Minibinder mutations at the surface of an Actinomycetes PIN-domain protein

This site mixes aromatic and aliphatic side chains with charges of both signs and exposed backbone, so a binder must cover nonpolar surface without stranding polar groups. The target is a predicted nucleic acid-binding protein from Actinomycetes that contains a PIN domain.

Target sequence: MTYSVVLDTRVLYPAYLRDTLLRLAEAGLFRPLWSADILDELDRNLIRAGIPAQVVRRLVAEMRLAFEDAEVIGYQPLIPTVTCDEKDRHVLAAGVCVGANALVTFNAKDFPADSREPYDIELLTPDIFLLGCWMRHPELSFERCASKLTATSAIPEPYRD

Starting minibinder, 94 residues: DVIERYERLFERFKEARKQGNEDEAWETDTRIGDAAFYYFENADDDDDKEDIKEIIEILISFAAELLDDDDDDDDFFSIFTIIIFYFLIYFPIR

Co-folded model of the target and the binder:
């Protein structure tokens, strides 16, 4: 009975946050969910930031391999039925499709309560979600979960300007 | 130098939050967090770990400054808490 969470693109984009979240998921603290639309947007954004396409392709492939049950399929017919901002409808539709427990996002205003309440989907910002994970599982240790996720943490060189 | 770069990014982050520019706030947070993560990813010896501790102390000081801000959208408050939480779990600091 694992708490299932849709991770939107902006949550997965920062390497530090992506690495932290996926390590927690591999430790069994939550079930990550994403869609092809989310992963395609992540891919495009990382390439636009200057990461070589081959590196981005490898990252996405490794995410899929590490979390075989994370990809939501069949949500597209739900997109026109959800009422949030059009650009974000695919994210909410994915959560509705599989009955996700929560959606983690930086932009709570893009997913108003009226849009989520019919589906009983909780909205969390990444900091509140992570604090909740730690409070429920204070025995956390990244060292126990580090080896498998090392390959999923592609990051660009630090910005110097 | 490294400290000046983090301070410039933090000032951009604060200005973006003050103006309600969510995209800029997200971008500057991402740059700060990923720069710190880059040093973490490449740390091999005791000197590198000491550099990471210094970076975490700087990030803690930024987060402390943000905690007194009571005019912002809850969507962005405490974003540096994620960075501190990550580094405290992965690189425990006395």
């Amino acid at each position: 009975m694992t708490y299932s969470v849709v991770l939107d693109t902006r949550v997965l984009y920062p390497a530090y946050l992506r690495d932290t979240l996926l390590r927690l998921a591999e430790a069994g603290l939550f079930r990550p969910l994403w869609s092809a639309d989310i992963l395609d947007e992540l891919d495009r954004n990382l390439i636009r930031a200057g990461i070589p396409a081959q590196v981005v392709r490898r990252l996405v492939a490794e995410m899929r391999l590490a979390f075989e049950d994370a990809e939501v399929i069949g949500y597209q017919p739900l997109i026109p039925t959800v009422t949030c901002d059009e650009k974000d409808r695919h994210v909410l539709a994915a959560g509705v499709c599989v009955g996700a427990n929560a959606l983690v996002t930086f932009n709570a205003k893009d997913f108003p309560a009226d849009s989520r309440e019919p589906y009983d989907i909780e909205l969390l910002t990444p900091d509140i979600f992570l604090l909740g994970c730690w409070m429920r599982h204070p025995e956390l240790s990244f060292e126990r979960c580090a080896s498998k996720l090392t390959a999923t943490s592609a990051i660009p060189e630090p910005y110097r300007d | 130098d490294v400290i000046e770069r983090y301070e410039r990014l933090f000032e951009r982050f604060k200005e973006a939050r003050k103006q309600g520019n969510e995209d800029e706030a997200w971008e500057t947070d991402t740059r700060i967090g990923d720069a710190a993560f880059y040093y973490f990813e490449n740390a091999d010896d005791d000197d590198d770990k000491e550099d990471i501790k210094e970076i975490i102390e700087i990030l803690i000081s930024f987060a402390a400054e943000l905690l007194d801000d009571d005019d912002d959208d809850d969507d962005f408050f405490s974003i540096f808490t994620i960075i501190i939480f990550y580094f405290l779990i992965y690189f425990p600091i006395r």

Every structure and binding outcome described here is computed rather than measured. Target residues are labelled as such; all other residues, and all mutations, belong to the binder.

1. Scoring of p.Gly33Tyr, p.Glu41Tyr and p.Ile82Val against the target places the variant far below the starting design in predicted binding. No reliable complex emerges. Gly33 in helix 2 originally grazes target Tyr16, while Ile82 in helix 4 rests against target Tyr16, Leu17, Pro126, Asp127 and Leu130. Crowding at 33 or poorer filling at 82 could be responsible; Glu41 has no steady contact to lose.

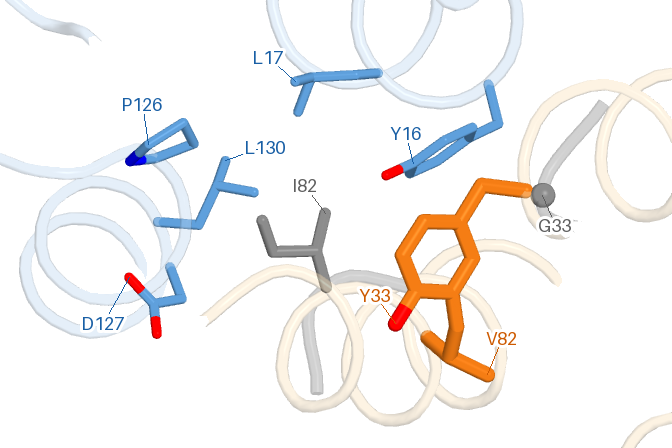
Mutations p.Ile82Val and p.Gly33Tyr, with old side chains gray, new ones orange, and target Tyr16, Leu17, Pro126, Asp127 and Leu130 blue. Dashes in these pictures mark polar contacts in a single prediction; a bond that most other predictions lack is treated as absent in the text.

2. Grafting p.Trp26Lys, p.Gly33Leu and p.Ile89Phe onto the working design, still the starting sequence, greatly loosens its predicted grip. Trp26 in helix 2 had covered target Arg10, Tyr13 and Phe106, and Ile89 in helix 4 had met target Phe142. The variant cannot be placed confidently, so lost aromatic packing and bulk at 33 remain only plausible causes.

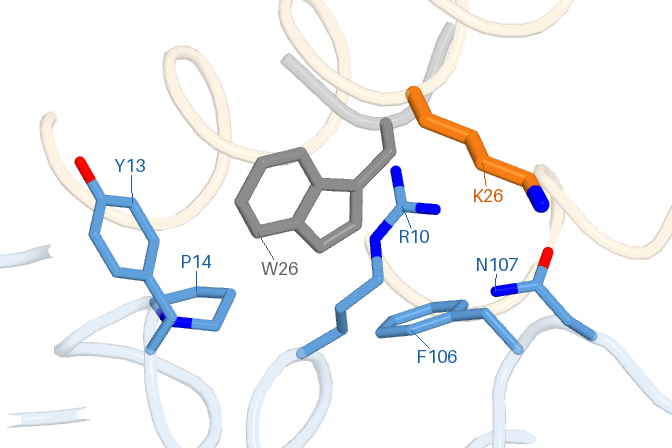
Mutation p.Trp26Lys with target Arg10, Tyr13 and Phe106.

3. Benchmarked against the working design, the p.Arg8Gly, p.Glu22Val, p.Ile79Tyr and p.Tyr86His variant ranks lower for predicted binding. Position 22 loses its salt bridge to target Lys109. In helix 4, position 86 trades a hydrogen bond to target Asp19 for one to target Thr20, while 79 stays against target Phe106. Glycine might also destabilize helix 1, but no cause is isolated.

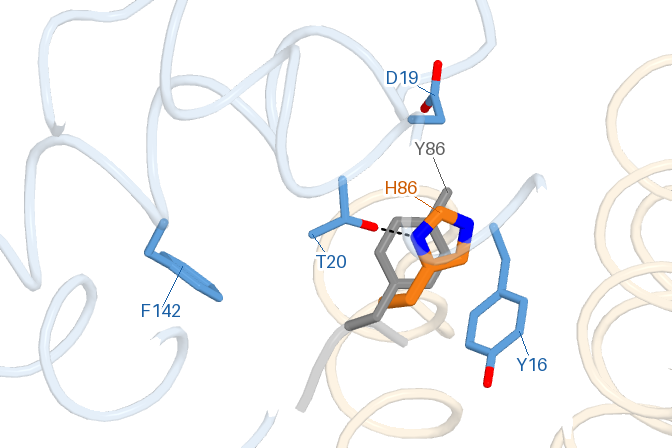
Mutation p.Tyr86His with target Tyr16, Asp19 and Thr20.

4. Scoring of p.Phe37Gln, p.Asp75Ile and p.Ile79Tyr places the variant below the working design in predicted binding. Phe37 in helix 2 spans target Ala15, Tyr16, Asp19 and Ser153; glutamine keeps the first two and adds a hydrogen bond to the backbone, perhaps too little to replace a ring. Position 75 loses its glancing contacts, and Tyr79 again meets target Phe106.

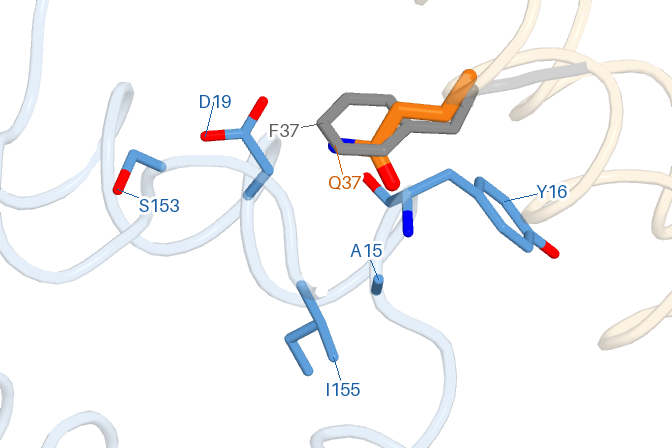
Mutation p.Phe37Gln with target Ala15, Tyr16 and Asp19.

5. Grafting p.Asp23Glu, p.Glu41Asp, p.Asp73Phe and p.Phe76Tyr onto the working design loosens its modelled grip. Position 23 keeps its salt bridge to target Arg10, and the others make little or no contact before or after. The cost may be indirect, since Ile79 leaves target Phe106 and Ile82 leaves target Pro126.

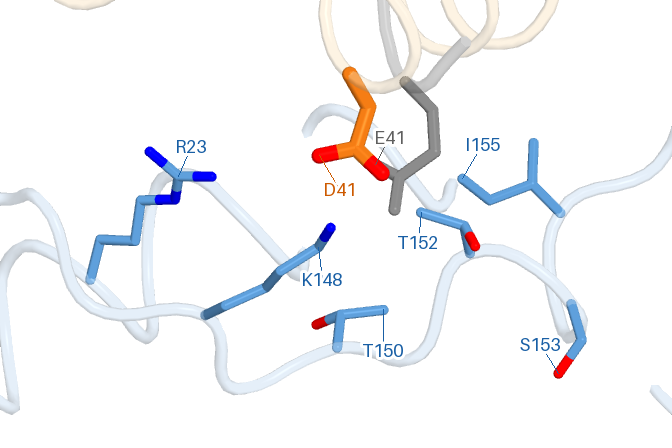
Mutation p.Glu41Asp with target Arg23, Thr150 and Ser153.

6. Benchmarked against the working design, the p.Phe37Tyr, p.Ile79Phe and p.Ile89Met variant ranks higher for predicted binding. Tyr37 retains most of the ring's packing and adds a hydrogen bond to target Asp19. Flexible Met89 reaches target Leu140 and Phe142, pairing backbones with the latter. Phe79 only brushes target Tyr16, and Arg5 gains a salt bridge to target Glu157. The new bonds plausibly contribute, and all three mutations are carried forward.

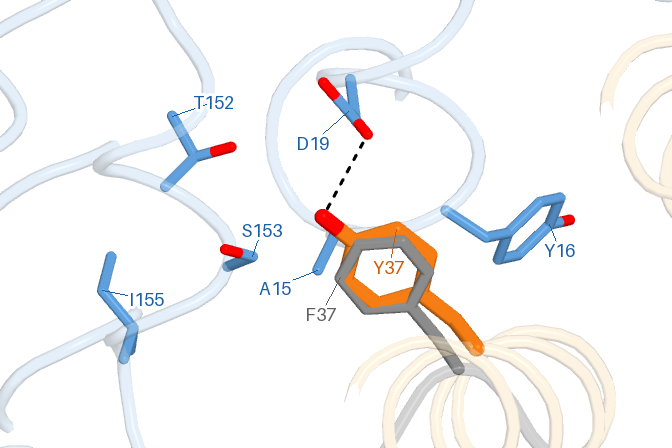
Mutation p.Phe37Tyr with target Ala15, Tyr16 and Asp19.

7. Scoring of p.Arg5Gln, p.Glu22Pro and p.Tyr37His puts predicted binding below that of the working design. Positions 5 and 22 lose their salt bridges to target Glu157 and Lys109, respectively, and the binder shifts. His37 still lies against target Asp19 but lacks the hydrogen bond, possibly because it is shorter than tyrosine.

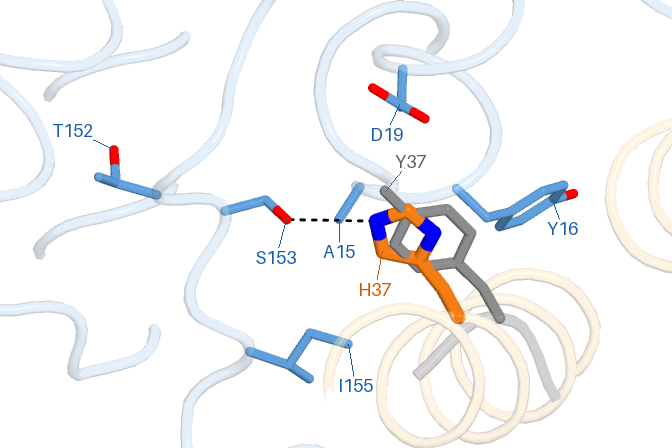
Mutation p.Tyr37His with target Tyr16, Asp19 and Ile155.

8. Grafting p.Trp26Phe, p.Glu41Leu and p.Ala63His onto the working design leaves its predicted grip about the same, and none is retained. Phe26 gives up tryptophan's hydrogen bond to the backbone of target Arg10 but preserves the packing and adds target Pro14. Leu41 removes a like charge near target Asp19 yet loses target Arg144 and Ser153; position 63 stays out of contact. Gains and losses may cancel as the binder resettles.

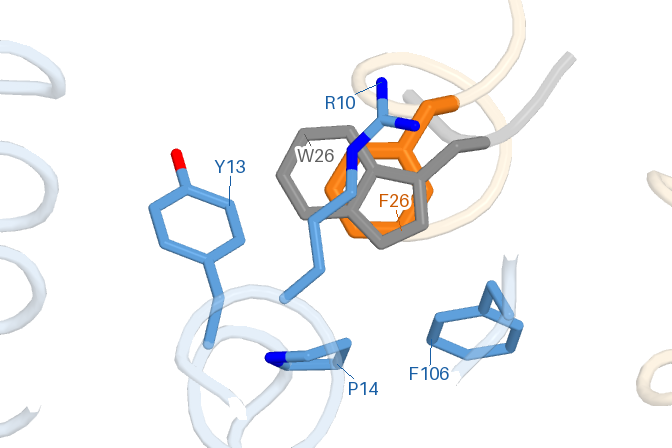
Mutation p.Trp26Phe with target Arg10, Tyr13, Pro14 and Phe106.

9. Benchmarked against the working design, the p.Glu41Asp, p.Ile83Thr and p.Tyr90Leu variant ranks lower for computed binding. In helix 4, Thr83 loses isoleucine's contact with target Tyr16, and Leu90 cannot reproduce tyrosine's hydrogen bonds to target Asp19 and Arg23. Asp41 merely skims target Thr150 in the shifted complex. Both nonpolar and polar losses probably matter.

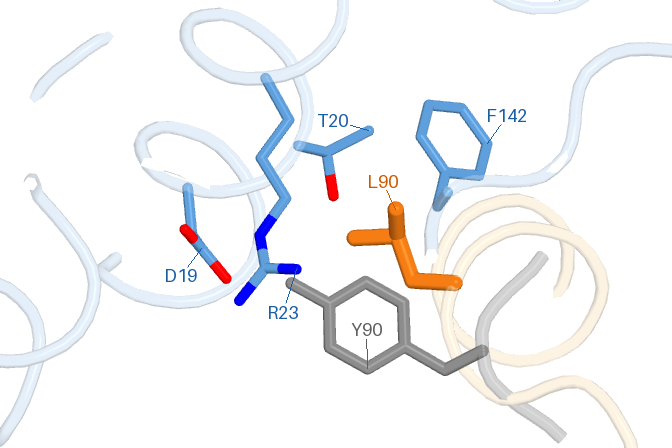
Mutation p.Tyr90Leu with target Asp19, Thr20, Arg23 and Phe142.

10. Scoring of p.Asp34Tyr, p.Phe40Gln and p.Ile82Tyr places the variant far below the working design in predicted binding. Its placement is uncertain, leaving no new contacts to interpret. Asp34 had hydrogen-bonded to the backbone of target Ala15 and Tyr16, Ile82 had been closely surrounded, and Phe40 had been peripheral. Tyrosine may be too large at 34, 82 or both.

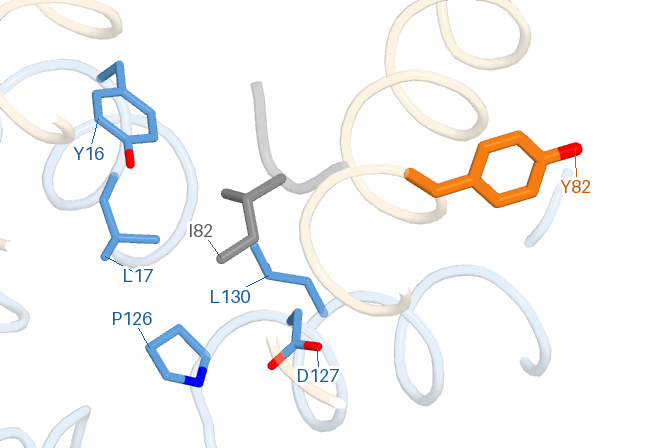
Mutation p.Ile82Tyr with target Tyr16, Leu17 and Leu130.

11. Grafting p.Trp26Asp, p.Gly33Phe and p.Asn42Trp onto the working design sharply weakens its predicted grip. No dependable binding geometry remains. Aspartate removes the ring that covers target Tyr13 and Phe106, and phenylalanine adds bulk beside target Tyr16; Asn42 had no stable partner. The pattern resembles trial 2, again without separating positions 26 and 33.

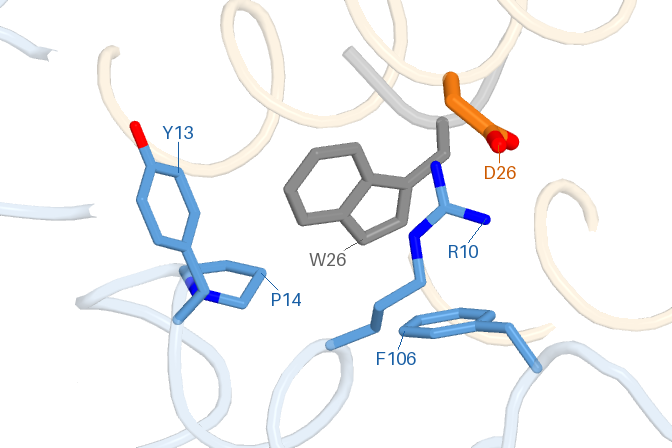
Mutation p.Trp26Asp with target Arg10, Tyr13 and Phe106.

12. Benchmarked against the working design, the p.Tyr38His, p.Phe40Tyr and p.Asp75Gln variant ranks lower for predicted binding. Tyr38 in helix 2 lies along target Ile155, Pro156 and Glu157, whereas neither His38 nor Tyr40 holds a contact. Gln75 reaches target Thr125, but the binder moves and Ile82 leaves target Pro126 and Asp127. The lost packing seems to outweigh the gain.

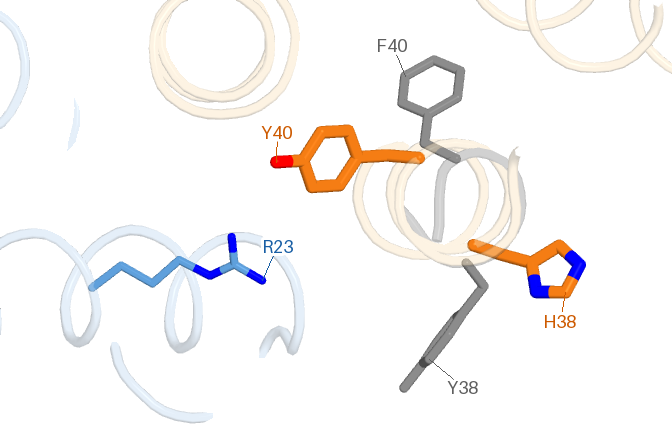
Mutations p.Tyr38His and p.Phe40Tyr with target Arg23.

13. Scoring of p.Arg5Lys, p.Trp26Phe, p.Ser78Arg and p.Tyr86Asn places the variant above the working design in predicted binding. Where Ser78 in helix 4 scarcely reaches target Asp127, arginine forms a salt bridge and also meets target Thr125. Lys5 keeps the bridge to target Glu157, and Phe26 packs as in trial 8. Asn86 exchanges target Asp19 for target Thr20 as its hydrogen-bond partner, as histidine does in trial 3, so that exchange alone cannot explain both outcomes. The new charge pair is a plausible contributor, and all four mutations are kept.

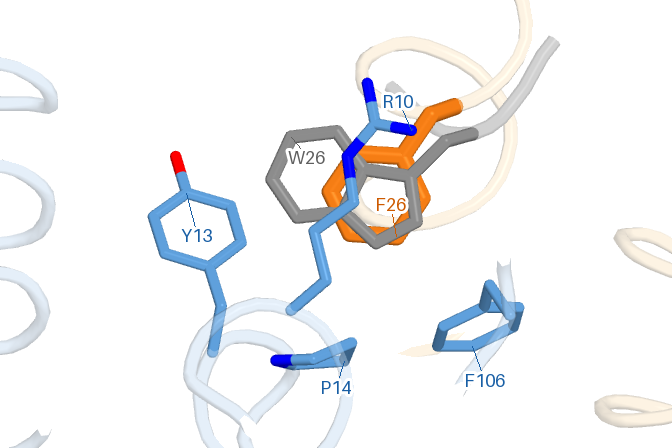
Mutation p.Trp26Phe with target Arg10, Tyr13, Pro14 and Phe106.

14. Grafting p.Asp29Gln, p.Asp34Asn and p.Ile93Pro onto the working design improves its predicted grip. Asn34, neutral but similar in size, preserves the bonds to the backbone of target Ala15 and Tyr16 while trading target Pro14 for target Tyr159. Position 29 still grazes target Tyr16, and loop position 93 remains unengaged. A shift brings Arg78, Phe79 and Thr81 against target Phe106, Tyr16 and Asp127, respectively, so the benefit may be indirect. All three mutations are carried forward.

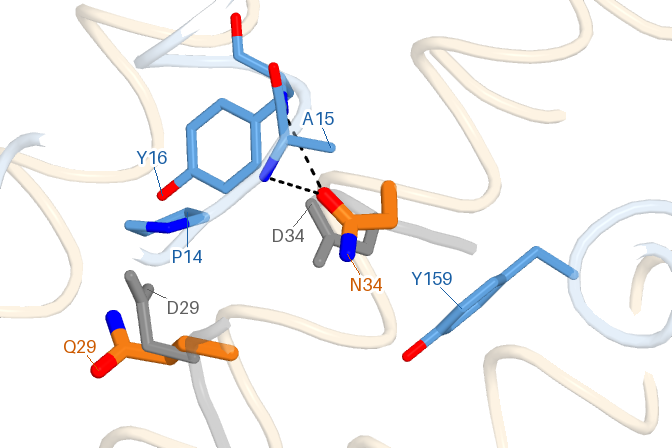
Mutations p.Asp34Asn and p.Asp29Gln with target Pro14, Ala15, Tyr16 and Tyr159.

15. Benchmarked against the working design, the p.Tyr38Asp, p.Asp74Glu and p.Phe77Arg variant ranks far lower for predicted binding. Position 38 loses its packing against target Arg160. Previously unengaged positions find partners, Glu74 touching target Phe106 and Arg77 bridging to target Asp127. However, Arg78 loses its packing against target Thr125 and Asp127 and approaches the like charge of target Arg10, suggesting that the new contacts displace a better arrangement.

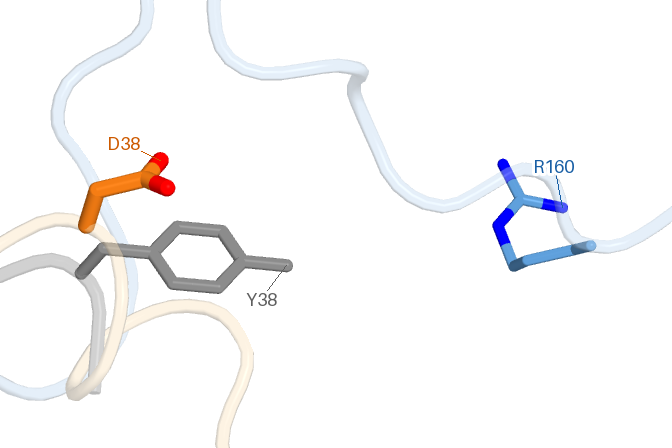
Mutation p.Tyr38Asp with target Arg160.

The best design overall comes from trial 14, combines the mutations of trials 6, 13 and 14, and ranks far above the start in predicted binding, with a confidently modelled interface.

Final sequence: DVIEKYERLFERFKEARKQGNEDEAFETQTRIGNAAYYYFENADDDDDKEDIKEIIEILISFAAELLDDDDDDDDFFRFFTIIIFNFLMYFPPR

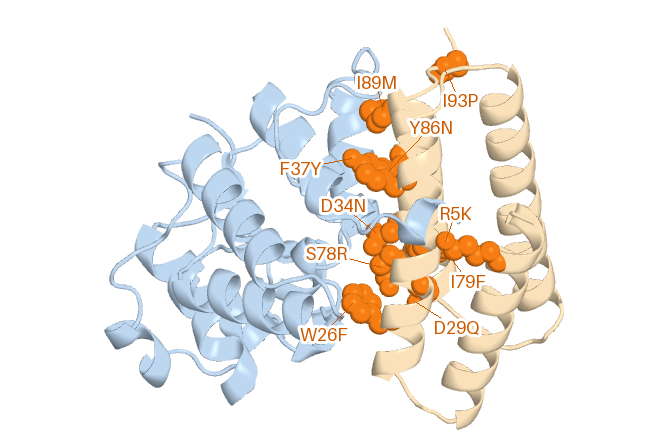
The final complex, with the target pale blue, the binder pale orange, and side chains that differ from the start as orange spheres.

The predictions favor an interface carried by helices 2 and 4, although grouped mutations make each positional preference an inference. On helix 2, they favor an acid at 23 for target Arg10, an aromatic ring at 26 against target Tyr13 and Phe106, a compact hydrogen-bonding residue at 34, tyrosine at 37 for target Asp19, and tyrosine at 38 for packing.

On helix 4, they favor arginine at 78 opposite target Asp127, isoleucines at 82 and 83 around target Tyr16, and methionine at 89 and tyrosine at 90 beside target Phe142. Asparagine is accommodated at 86, and the unmutated Phe85 covers target Leu24, Leu130 and Trp134. The predictions argue against bulky replacements for Gly33, charged residues at 26, resizing Ile82, and adding contacts at the expense of established packing.